The target was the ubiquitin-like domain-containing protein from Rubroshorea leprosula.

Target sequence: MENLRVVLTTRAVTRYGIASGRVSASNRHFVEEMPRIPPEQKSRPFLARHMQGRRIYHLEYKRRMVGIRPKQTITGLRRFFREHGLQPGDRITLYKEEGNEMILMGQLISPLYVIHFERVNEVAAGEDPARLQAGDDHAP

Starting nanobody (VHH), numbered sequentially along the chain: QLQLVESGGGLVQAGGSLRLSCTASGSTFVMGWFRQGPGKEREFVAYILDDGTYTYYADSVKGRFTISRDNAKNTLYLQMNSLKSEDTAVYYCAAQRDSITPDIVWGKGTRVTVSS

The predicted pose of the binder on its target:
């Protein structure tokens, strides 16, 4: 079994984003890789595991139109930000892990989403350049 | 060692309601309920994440049962409404302590009997 970790988005968090639990994720790769939000819904929930930890977070992504441009946002990050002490300028990365699964109470969760953070003072030393497809971090 | 203690089972008429409780002795990342009816295998009922923000239900109980938790009391609840005879079972509180190991910690169970 291959364990493929695909970077969906990498974003610097903003002061507004920390207060509201949000990051922008309008980059093309994220928009194309995430399942479509059904037309009758405003958002779509997903679960993500912390890369270095054991906790699972309930997140959502939502899409709205600004003119003809879609704007997408990951929401539900307030707990993640608080528990890990994220500050403006720190970065988060969302991954999809192909070929990996998780079982919650006997229920299969696939694909596995994984969230990771890096402190601003750690970014230059440990970044994977192929994974840094940063988009706009502007909140709605 | 994590321990789970259920309460609130009993005899109730069809169409009635009952609330089960489960107190945990320590932290969990997910808690839930399973049940085992007479002569049947244990089956999933519902789970809730530790922050209370995400719930998931078996199809057979959607719209009738509500799972919730009170983290200040370290207590899990299952509100069961519109009970049917097929809901008769021993209900087990269940928990997983982390996302990496799927092992479930089980409570002793509490019996629910739904009479017609």
């Amino acid at each position: 079994m291959e364990n493929l970790r695909v970077v969906l988005t990498t974003r610097a968090v903003t002061r507004y984003g920390i207060a509201s639990g949000r990051v922008s994720a309008s980059n093309r790769h994220f928009v194309e890789e995430m399942p479509r939000i059904p037309p009758e819904q405003k958002s779509r929930p997903f679960l993500a595991r912390h890369m270095q930890g054991r906790r699972i977070y309930h997140l959502e992504y939502k899409r709205r139109m600004v003119g003809i441009r879609p704007k997408q946002t990951i929401t539900g990050l307030r707990r993640f930000f608080r528990e890990h002490g994220l500050q403006p300028g720190d970065r988060i990365t969302l991954y999809k892990e192909e070929g990996n699964e998780m079982i919650l109470m006997g229920q299969l969760i696939s694909p596995l989403y994984v969230i990771h953070f890096e402190r601003v003072n750690e970014v230059a030393a440990g970044e994977d350049p192929a994974r840094l497809q940063a988009g706009d971090d502007h909140a709605p | 060692q994590l321990q789970l203690v259920e309460s609130g089972g009993g005899l109730v008429q069809a169409g009635g309601s009952l609330r089960l409780s489960c107190t945990a002795s320590g932290s969990t990342f997910v808690m839930g309920w399973f049940r085992q009816g007479p002569g049947k295998e244990r089956e999933f009922v519902a789970y809730i994440l530790d922050d209370g923000t995400y719930t998931y239900y078996a199809d057979s109980v959607k719209g009738r049962f509500t799972i919730s938790r009170d983290n200040a009391k370290n207590t899990l609840y299952l509100q069961m409404n519109s009970l049917k005879s097929e809901d008769t079972a021993v209900y087990y509180c269940a928990a997983q302590r982390d996302s990496i190991t799927p092992d479930i910690v089980w409570g002793k169970g509490t019996r629910v009997t739904v009479s017609s």

Nothing was measured experimentally; all structures and binding effects were computational predictions.

## Variant 1: Gly32→Arg

For the binder replacement Gly32→Arg, the prediction was much weaker binding than for the parent sequence, meaning the best design so far. Gly32 had only grazed target Met105, and with arginine there the binder could not be placed reliably on the target. Glycine has no side chain, so a long, charged one probably crowded the space beside the methionine.

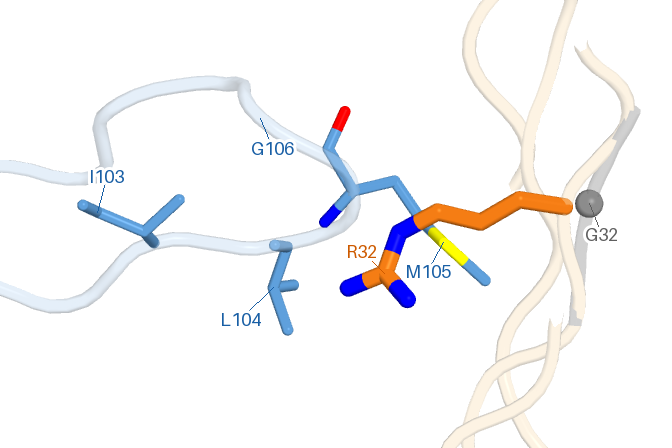
Gly32→Arg laid onto the parent's pose near target Leu104 and Met105, with the old residue gray, the new one orange and target residues blue. Only one of the repeated predictions is pictured each time, with dashes for its possible hydrogen bonds; the text follows the consensus of the predictions, so the two can differ.

## Variant 2: Ile100→Thr

Ile100→Thr was best thought of as roughly neutral for predicted binding, and the parent sequence was kept. Binder Ile100 had rested against target Arg54, and threonine did the same. Both side chains branch close to the backbone, which suggested that a smaller, more polar residue of similar shape was enough for this contact.

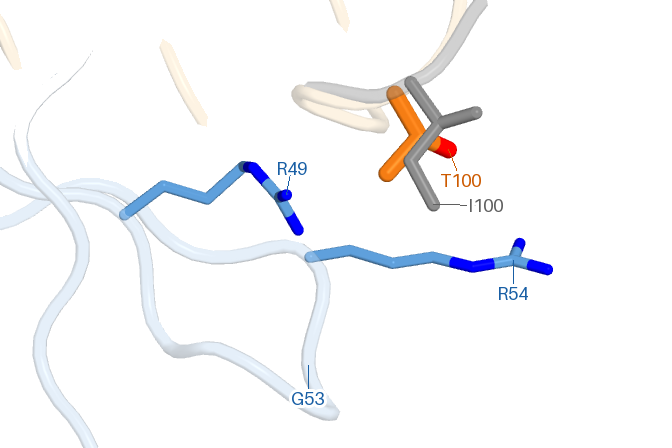
Ile100→Thr beside target Arg49, Gly53 and Arg54.

## Variant 3: Leu49→Phe and Asp51→Asn

With Leu49→Phe and Asp51→Asn together, binding was expected to fall far below that of the parent sequence. Binder Leu49 had lightly touched target Leu47, Ile56, His58 and Leu104, while binder Asp51 had formed a salt bridge, a pairing of opposite charges, with target Arg79. The variant gave no dependable model of the complex. The larger ring may not have fitted, or the lost charge may have mattered, but the two effects could not be separated.

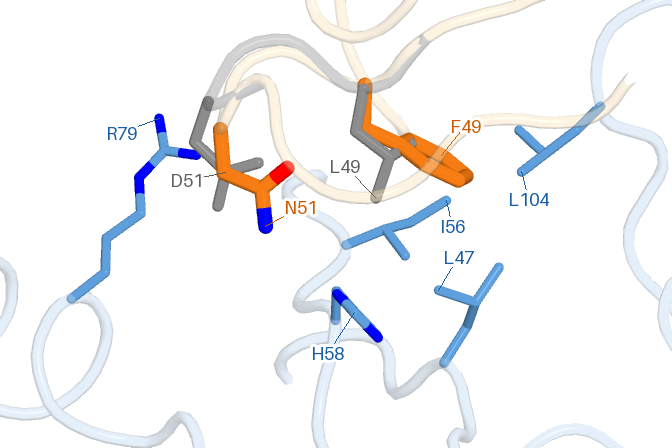
Leu49→Phe and Asp51→Asn laid onto the parent's pose, with target Leu47, Ile56, His58, Arg79 and Leu104.

## Variant 4: Asp50→Asn

The predicted affinity with Asp50→Asn trailed that of the parent sequence by a wide margin. Binder Asp50 had formed salt bridges with target Arg55 and Arg79, and the variant's position on the target was uncertain. Asparagine keeps nearly the size and shape of aspartate but is neutral, so the missing negative charge was the likeliest cause.

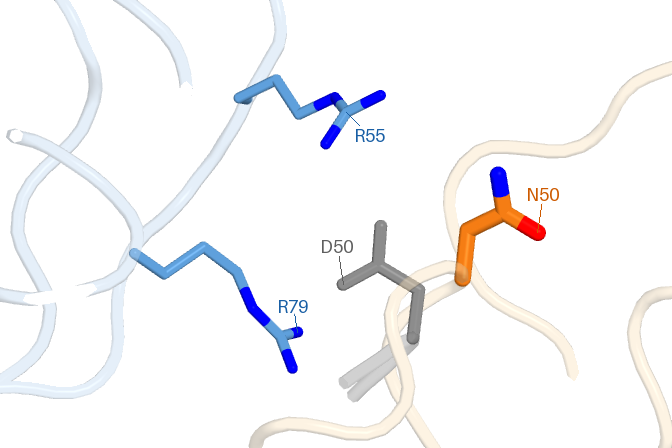
Asp50→Asn with target Arg55 and Arg79.

## Variant 5: Tyr54→Ile

The Tyr54→Ile variant was predicted to bind far less strongly than the parent sequence. Binder Tyr54 had lain against target Leu47 and His58, whereas no trustworthy arrangement emerged for isoleucine. Being hydrophobic was evidently not enough, and a branched side chain may have sat awkwardly where the flat ring had fitted.

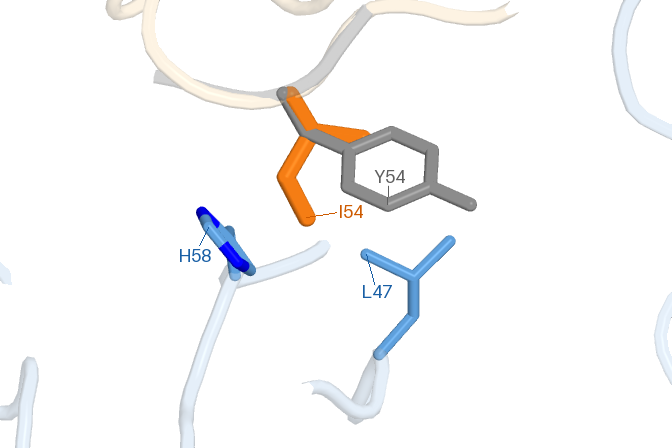
Tyr54→Ile laid onto the parent's pose beside target Leu47 and His58.

## Variant 6: Gln96→Val

For Gln96→Val, the computed verdict was weakened binding relative to the parent sequence. Binder Gln96 had pressed against target Met105 and hydrogen-bonded to its backbone. The variant's contacts could not be assigned with confidence, but valine is shorter and its side chain cannot form hydrogen bonds, so it probably left that backbone without a partner.

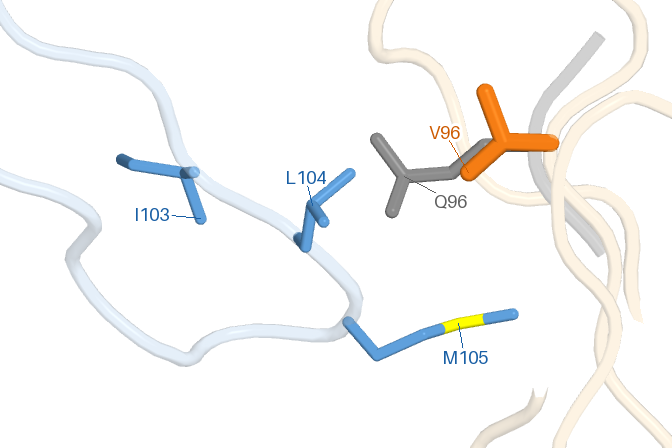
Gln96→Val laid onto the parent's pose near target Ile103, Leu104 and Met105.

## Variant 7: Tyr54→Arg

Tyr54→Arg amounted to a large downgrade in predicted binding. In place of the tyrosine's contacts with target Leu47 and His58, there was no reliable complex to inspect. A long, positively charged side chain was plausibly a poor neighbor for that leucine, especially on a target face already rich in arginine.

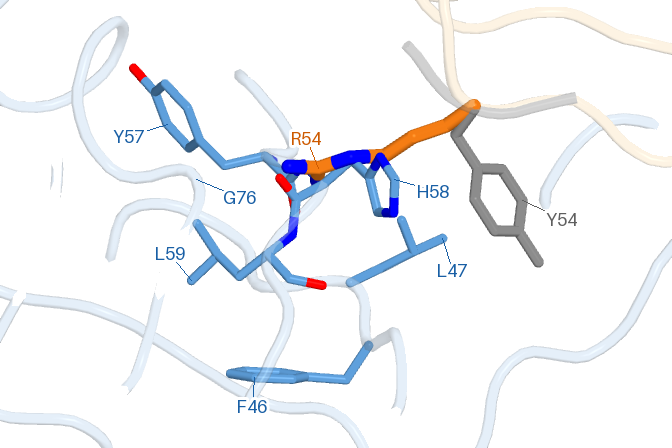
Tyr54→Arg laid onto the parent's pose, with target residues including Leu47, Tyr57 and His58.

## Variant 8: Gly32→Phe

Once Gly32→Phe was introduced, binding was expected to drop sharply relative to the parent sequence. Glycine had sat just within reach of target Met105, and phenylalanine left the binding geometry unresolved. Aromatic rings often pair well with methionine, so this result, taken with that for arginine, pointed to a lack of room.

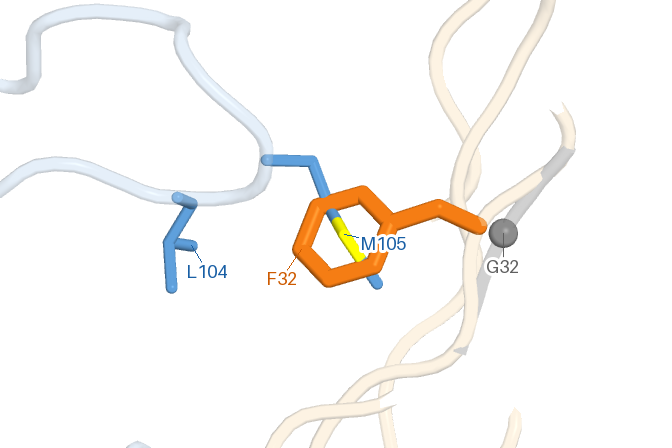
Gly32→Phe laid onto the parent's pose beside target Leu104 and Met105.

## Variant 9: Leu49→Val

The modelled affinity with Leu49→Val fell short of that of the parent sequence. Leucine had brushed target Leu47, Ile56, His58 and Leu104, but the shorter valine kept no consistent contact. Elsewhere, binder Tyr54 gained contact with target Pro45, while binder Asp98 lost its packing and salt bridge with target Arg54. Leucine may therefore have helped seat the binder, even though its own contacts were light.

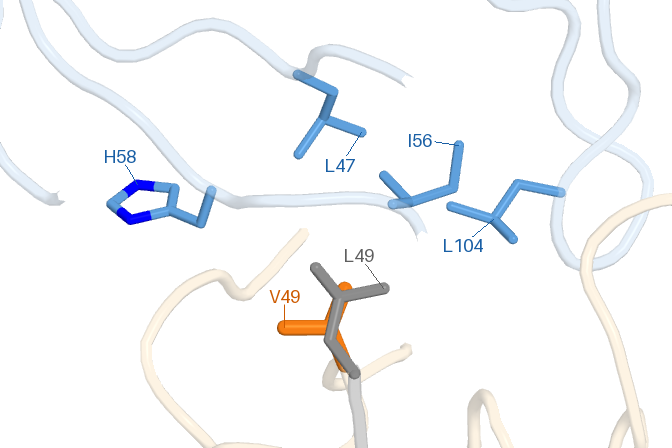
Leu49→Val among target Leu47, Ile56, His58 and Leu104.

## Variant 10: Thr53→Arg and Ile104→Leu

The variant combining Thr53→Arg and Ile104→Leu was predicted to bind more strongly than the parent sequence, and both replacements were carried forward. Binder Thr53 had nestled against target His58 and hydrogen-bonded to it through both backbone and side chain, whereas arginine only skimmed it. At binder position 104, leucine kept isoleucine's contact with target Met105. Binder Gln96 gained contact with the target's own Leu104, and binder Asp51 lost its salt bridge to target Arg79.

With polar contacts lost, these changes did not readily explain the gain. A better hydrophobic fit around target Leu104 and Met105 was possible, but neither replacement was tested alone.

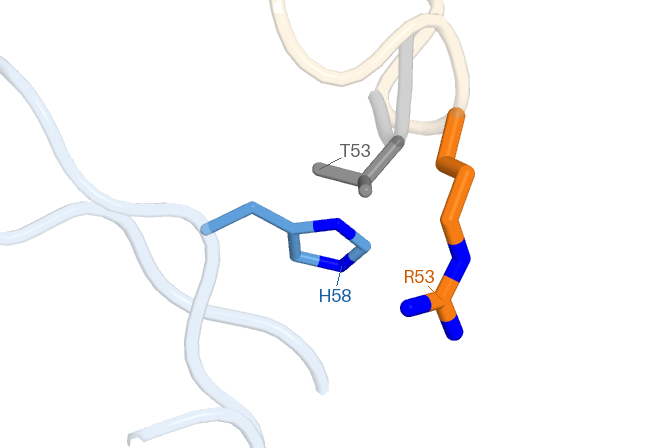
Thr53→Arg beside target His58.

## Variant 11: Ser99→Gly

For Ser99→Gly, the prediction was improved binding, and this variant became the parent sequence. Binder Ser99 had contacted target Ile56 and hydrogen-bonded to the backbone of target Arg54 through its own backbone and side chain. Glycine made only glancing contact with target Arg54, Ile56, Met102 and Leu104, and binder Phe29 lost its packing against target Leu104.

Again the contacts did not account for the result. Glycine can adopt backbone angles that are unfavorable for other residues, so it may have relieved strain in this loop.

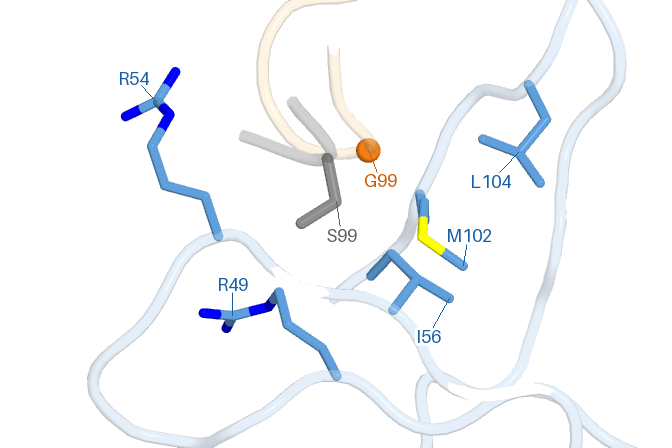
Ser99→Gly with target Arg49, Arg54, Ile56, Met102 and Leu104.

## Variant 12: Ala94→Phe

Ala94→Phe counted as a severe downgrade in modelled binding. Binder Ala94 had made faint contact with target Met105, and the phenylalanine variant had no well-defined placement. As at binder position 32, a small residue probably left room for the methionine that a ring would have taken away.

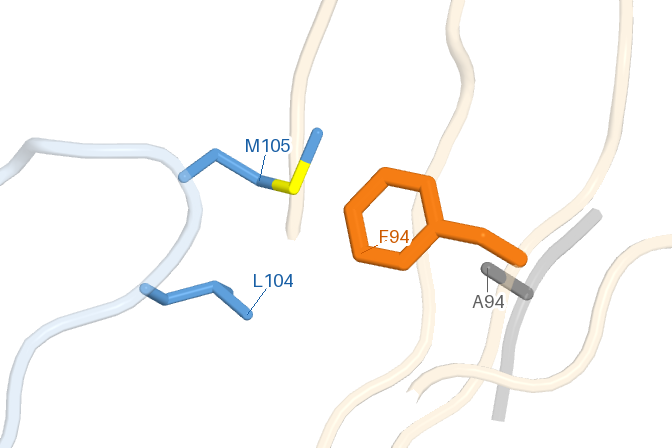
Ala94→Phe near target Leu104 and Met105.

## Variant 13: Gln96→Arg

With Gln96→Arg, binding was expected to decrease greatly relative to the parent sequence. In that parent, binder Gln96 had hydrogen-bonded to the backbone of target Ile103 and Met105 and leaned on target Leu104. Arginine merely grazed target Ile56, Ile103 and Leu104. Binder Leu49 gained contact with target His58, but binder Asp50 lost its salt bridge to target Arg55, and binder Pro102 no longer rested on target Ile103.

Together with the valine result, this suggested that glutamine's amide had the reach and geometry to pair with the backbone of this target strand.

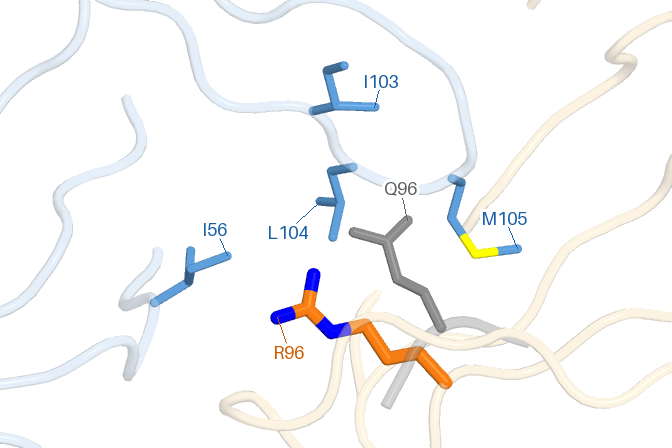
Gln96→Arg with target Ile56, Ile103, Leu104 and Met105.

## Variant 14: Phe29→Leu and Tyr54→Gly

The computed affinity with Phe29→Leu and Tyr54→Gly about equalled that of the parent sequence, and neither was kept. At binder position 29, leucine retained phenylalanine's contact with target Ile56 and added target Arg55. Binder Tyr54 had covered target Pro45, Leu47 and His58, whereas glycine scarcely reached the histidine. Binder Leu49 also lost its packing against target Leu47.

The tyrosine was thus dispensable in this combination. A gain at position 29 may have offset a loss at 54, or having no side chain may have been less disruptive than an ill-fitting isoleucine or arginine.

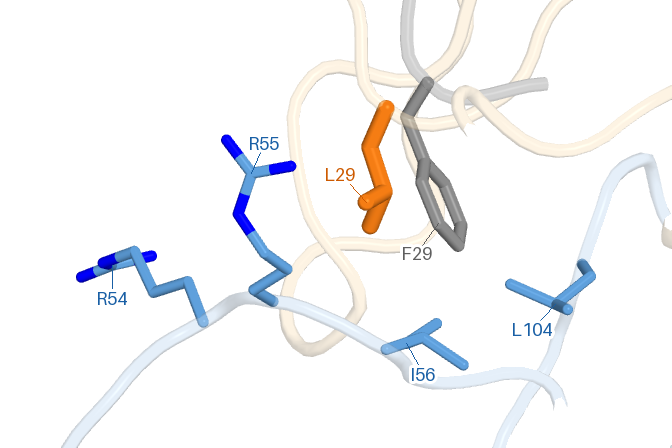
Phe29→Leu near target Arg54, Arg55, Ile56 and Leu104.

## Variant 15: Asp51→Pro

The Asp51→Pro variant was predicted to bind much less strongly than the parent sequence. Binder Asp51 had been hydrogen-bonded to target His58, while proline made no lasting contact. Binder Phe29 and Val30 gained contact with target Leu104, but binder Asp50 lost its salt bridges to target Arg55 and Arg79. Proline restricts the backbone and may have reshaped the loop, drawing the neighboring aspartate away from its partners.

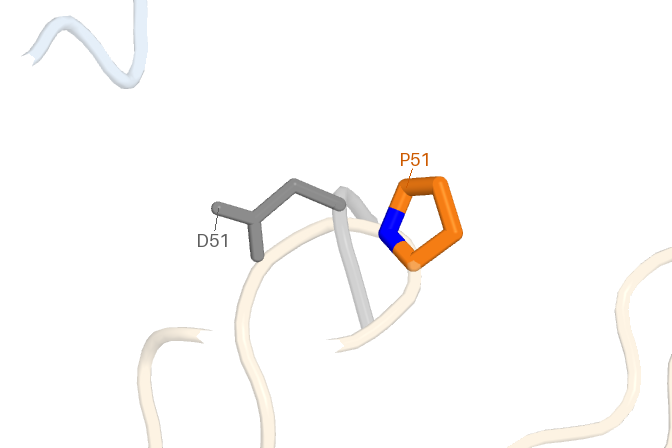
Asp51→Pro with the parent binder laid onto the new pose and no target residue close enough to be drawn.

## Variant 16: Thr101→Leu

For Thr101→Leu, the computed verdict was weaker binding than for the parent sequence. Binder Thr101 had hydrogen-bonded to target Arg54, which leucine touched only lightly. Binder Phe29 picked up contact with target Arg55, but this apparently did not make up for trading a hydroxyl group for hydrocarbon beside a charged residue.

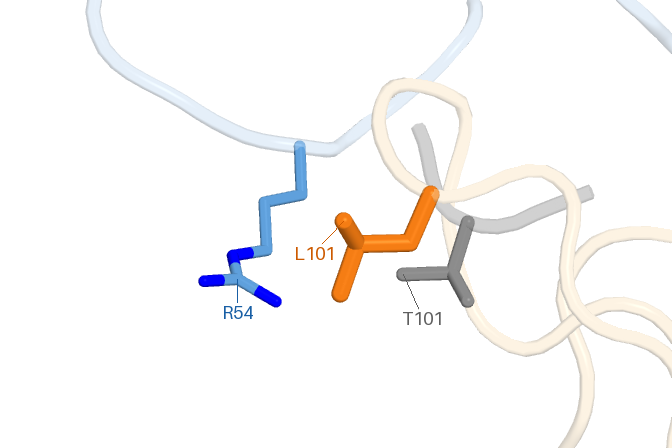
Thr101→Leu beside target Arg54.

## Variant 17: Phe29→Met

Phe29→Met represented an upgrade in predicted binding and was carried forward. Binder Phe29 had sat against target Ile56, and methionine reached both that residue and target Arg55. Binder Ala94 settled against target Met105, and the backbone of binder Gly99 gained a hydrogen bond to target Arg49, although binder Leu49 lost its packing against target Leu47. The flexible methionine may have followed the surface better than a rigid ring, allowing a closer fit elsewhere.

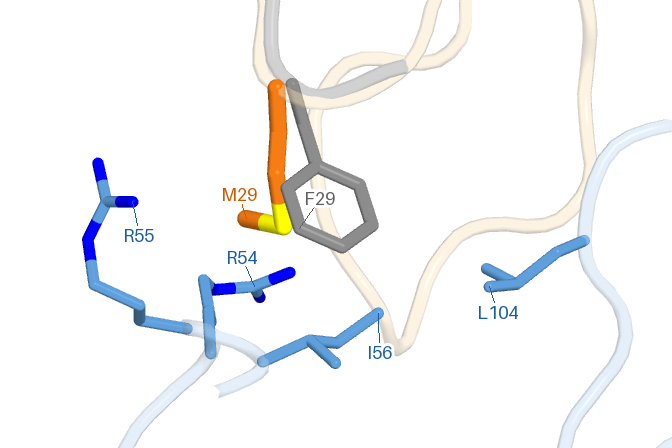
Phe29→Met near target Arg54, Arg55, Ile56 and Leu104.

## The resulting design

Variant 17 was the best design overall, with predicted binding far better than at the start. It carried Phe29→Met, Thr53→Arg, Ser99→Gly and Ile104→Leu.

Final sequence: QLQLVESGGGLVQAGGSLRLSCTASGSTMVMGWFRQGPGKEREFVAYILDDGRYTYYADSVKGRFTISRDNAKNTLYLQMNSLKSEDTAVYYCAAQRDGITPDLVWGKGTRVTVSS

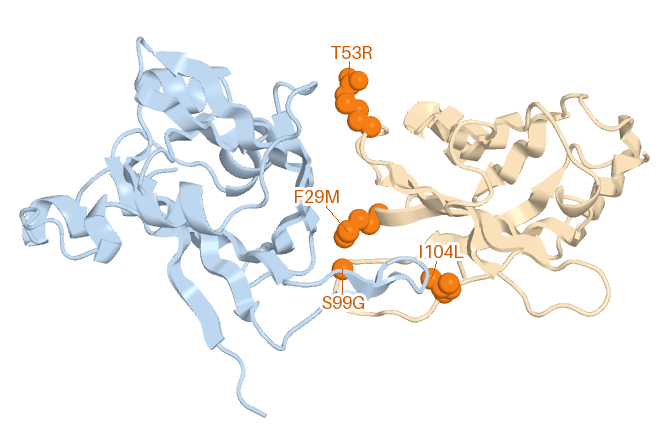
The whole final complex, with the target pale blue, the binder pale orange and the side chains that differ from the start as orange spheres.

## What the predictions favored

The predictions favored a hydrophobic cradle for target Met105, formed by binder Val30, Phe34, Phe44, Tyr47, Ala94 and Leu104, with small residues at positions 32 and 94. Binder Phe44, Tyr47 and Tyr56 also met target Gln107, though these were never varied. Glutamine was preferred at binder position 96, where it hydrogen-bonded to the target backbone.

The target's arginines were best met by acidic and polar partners. Binder Asp50, facing target Arg55 and Arg79, had the clearest support, while binder Asp98 and Thr101 engaged target Arg54. Elsewhere in the binder, the predictions favored methionine at 29, leucine at 49 and glycine at 99, and tolerated threonine at 100. Tyrosine suited position 54, although glycine was accepted there alongside Leu29. Binder Arg53 and Leu104 were supported only as a pair.

The binder changes to avoid, by these predictions, were bulk at 32 or 94, loss of the charge at 50, proline at 51, isoleucine or arginine at 54, a shorter valine at 49, and replacements that gave up the hydrogen bonds at 96 or 101.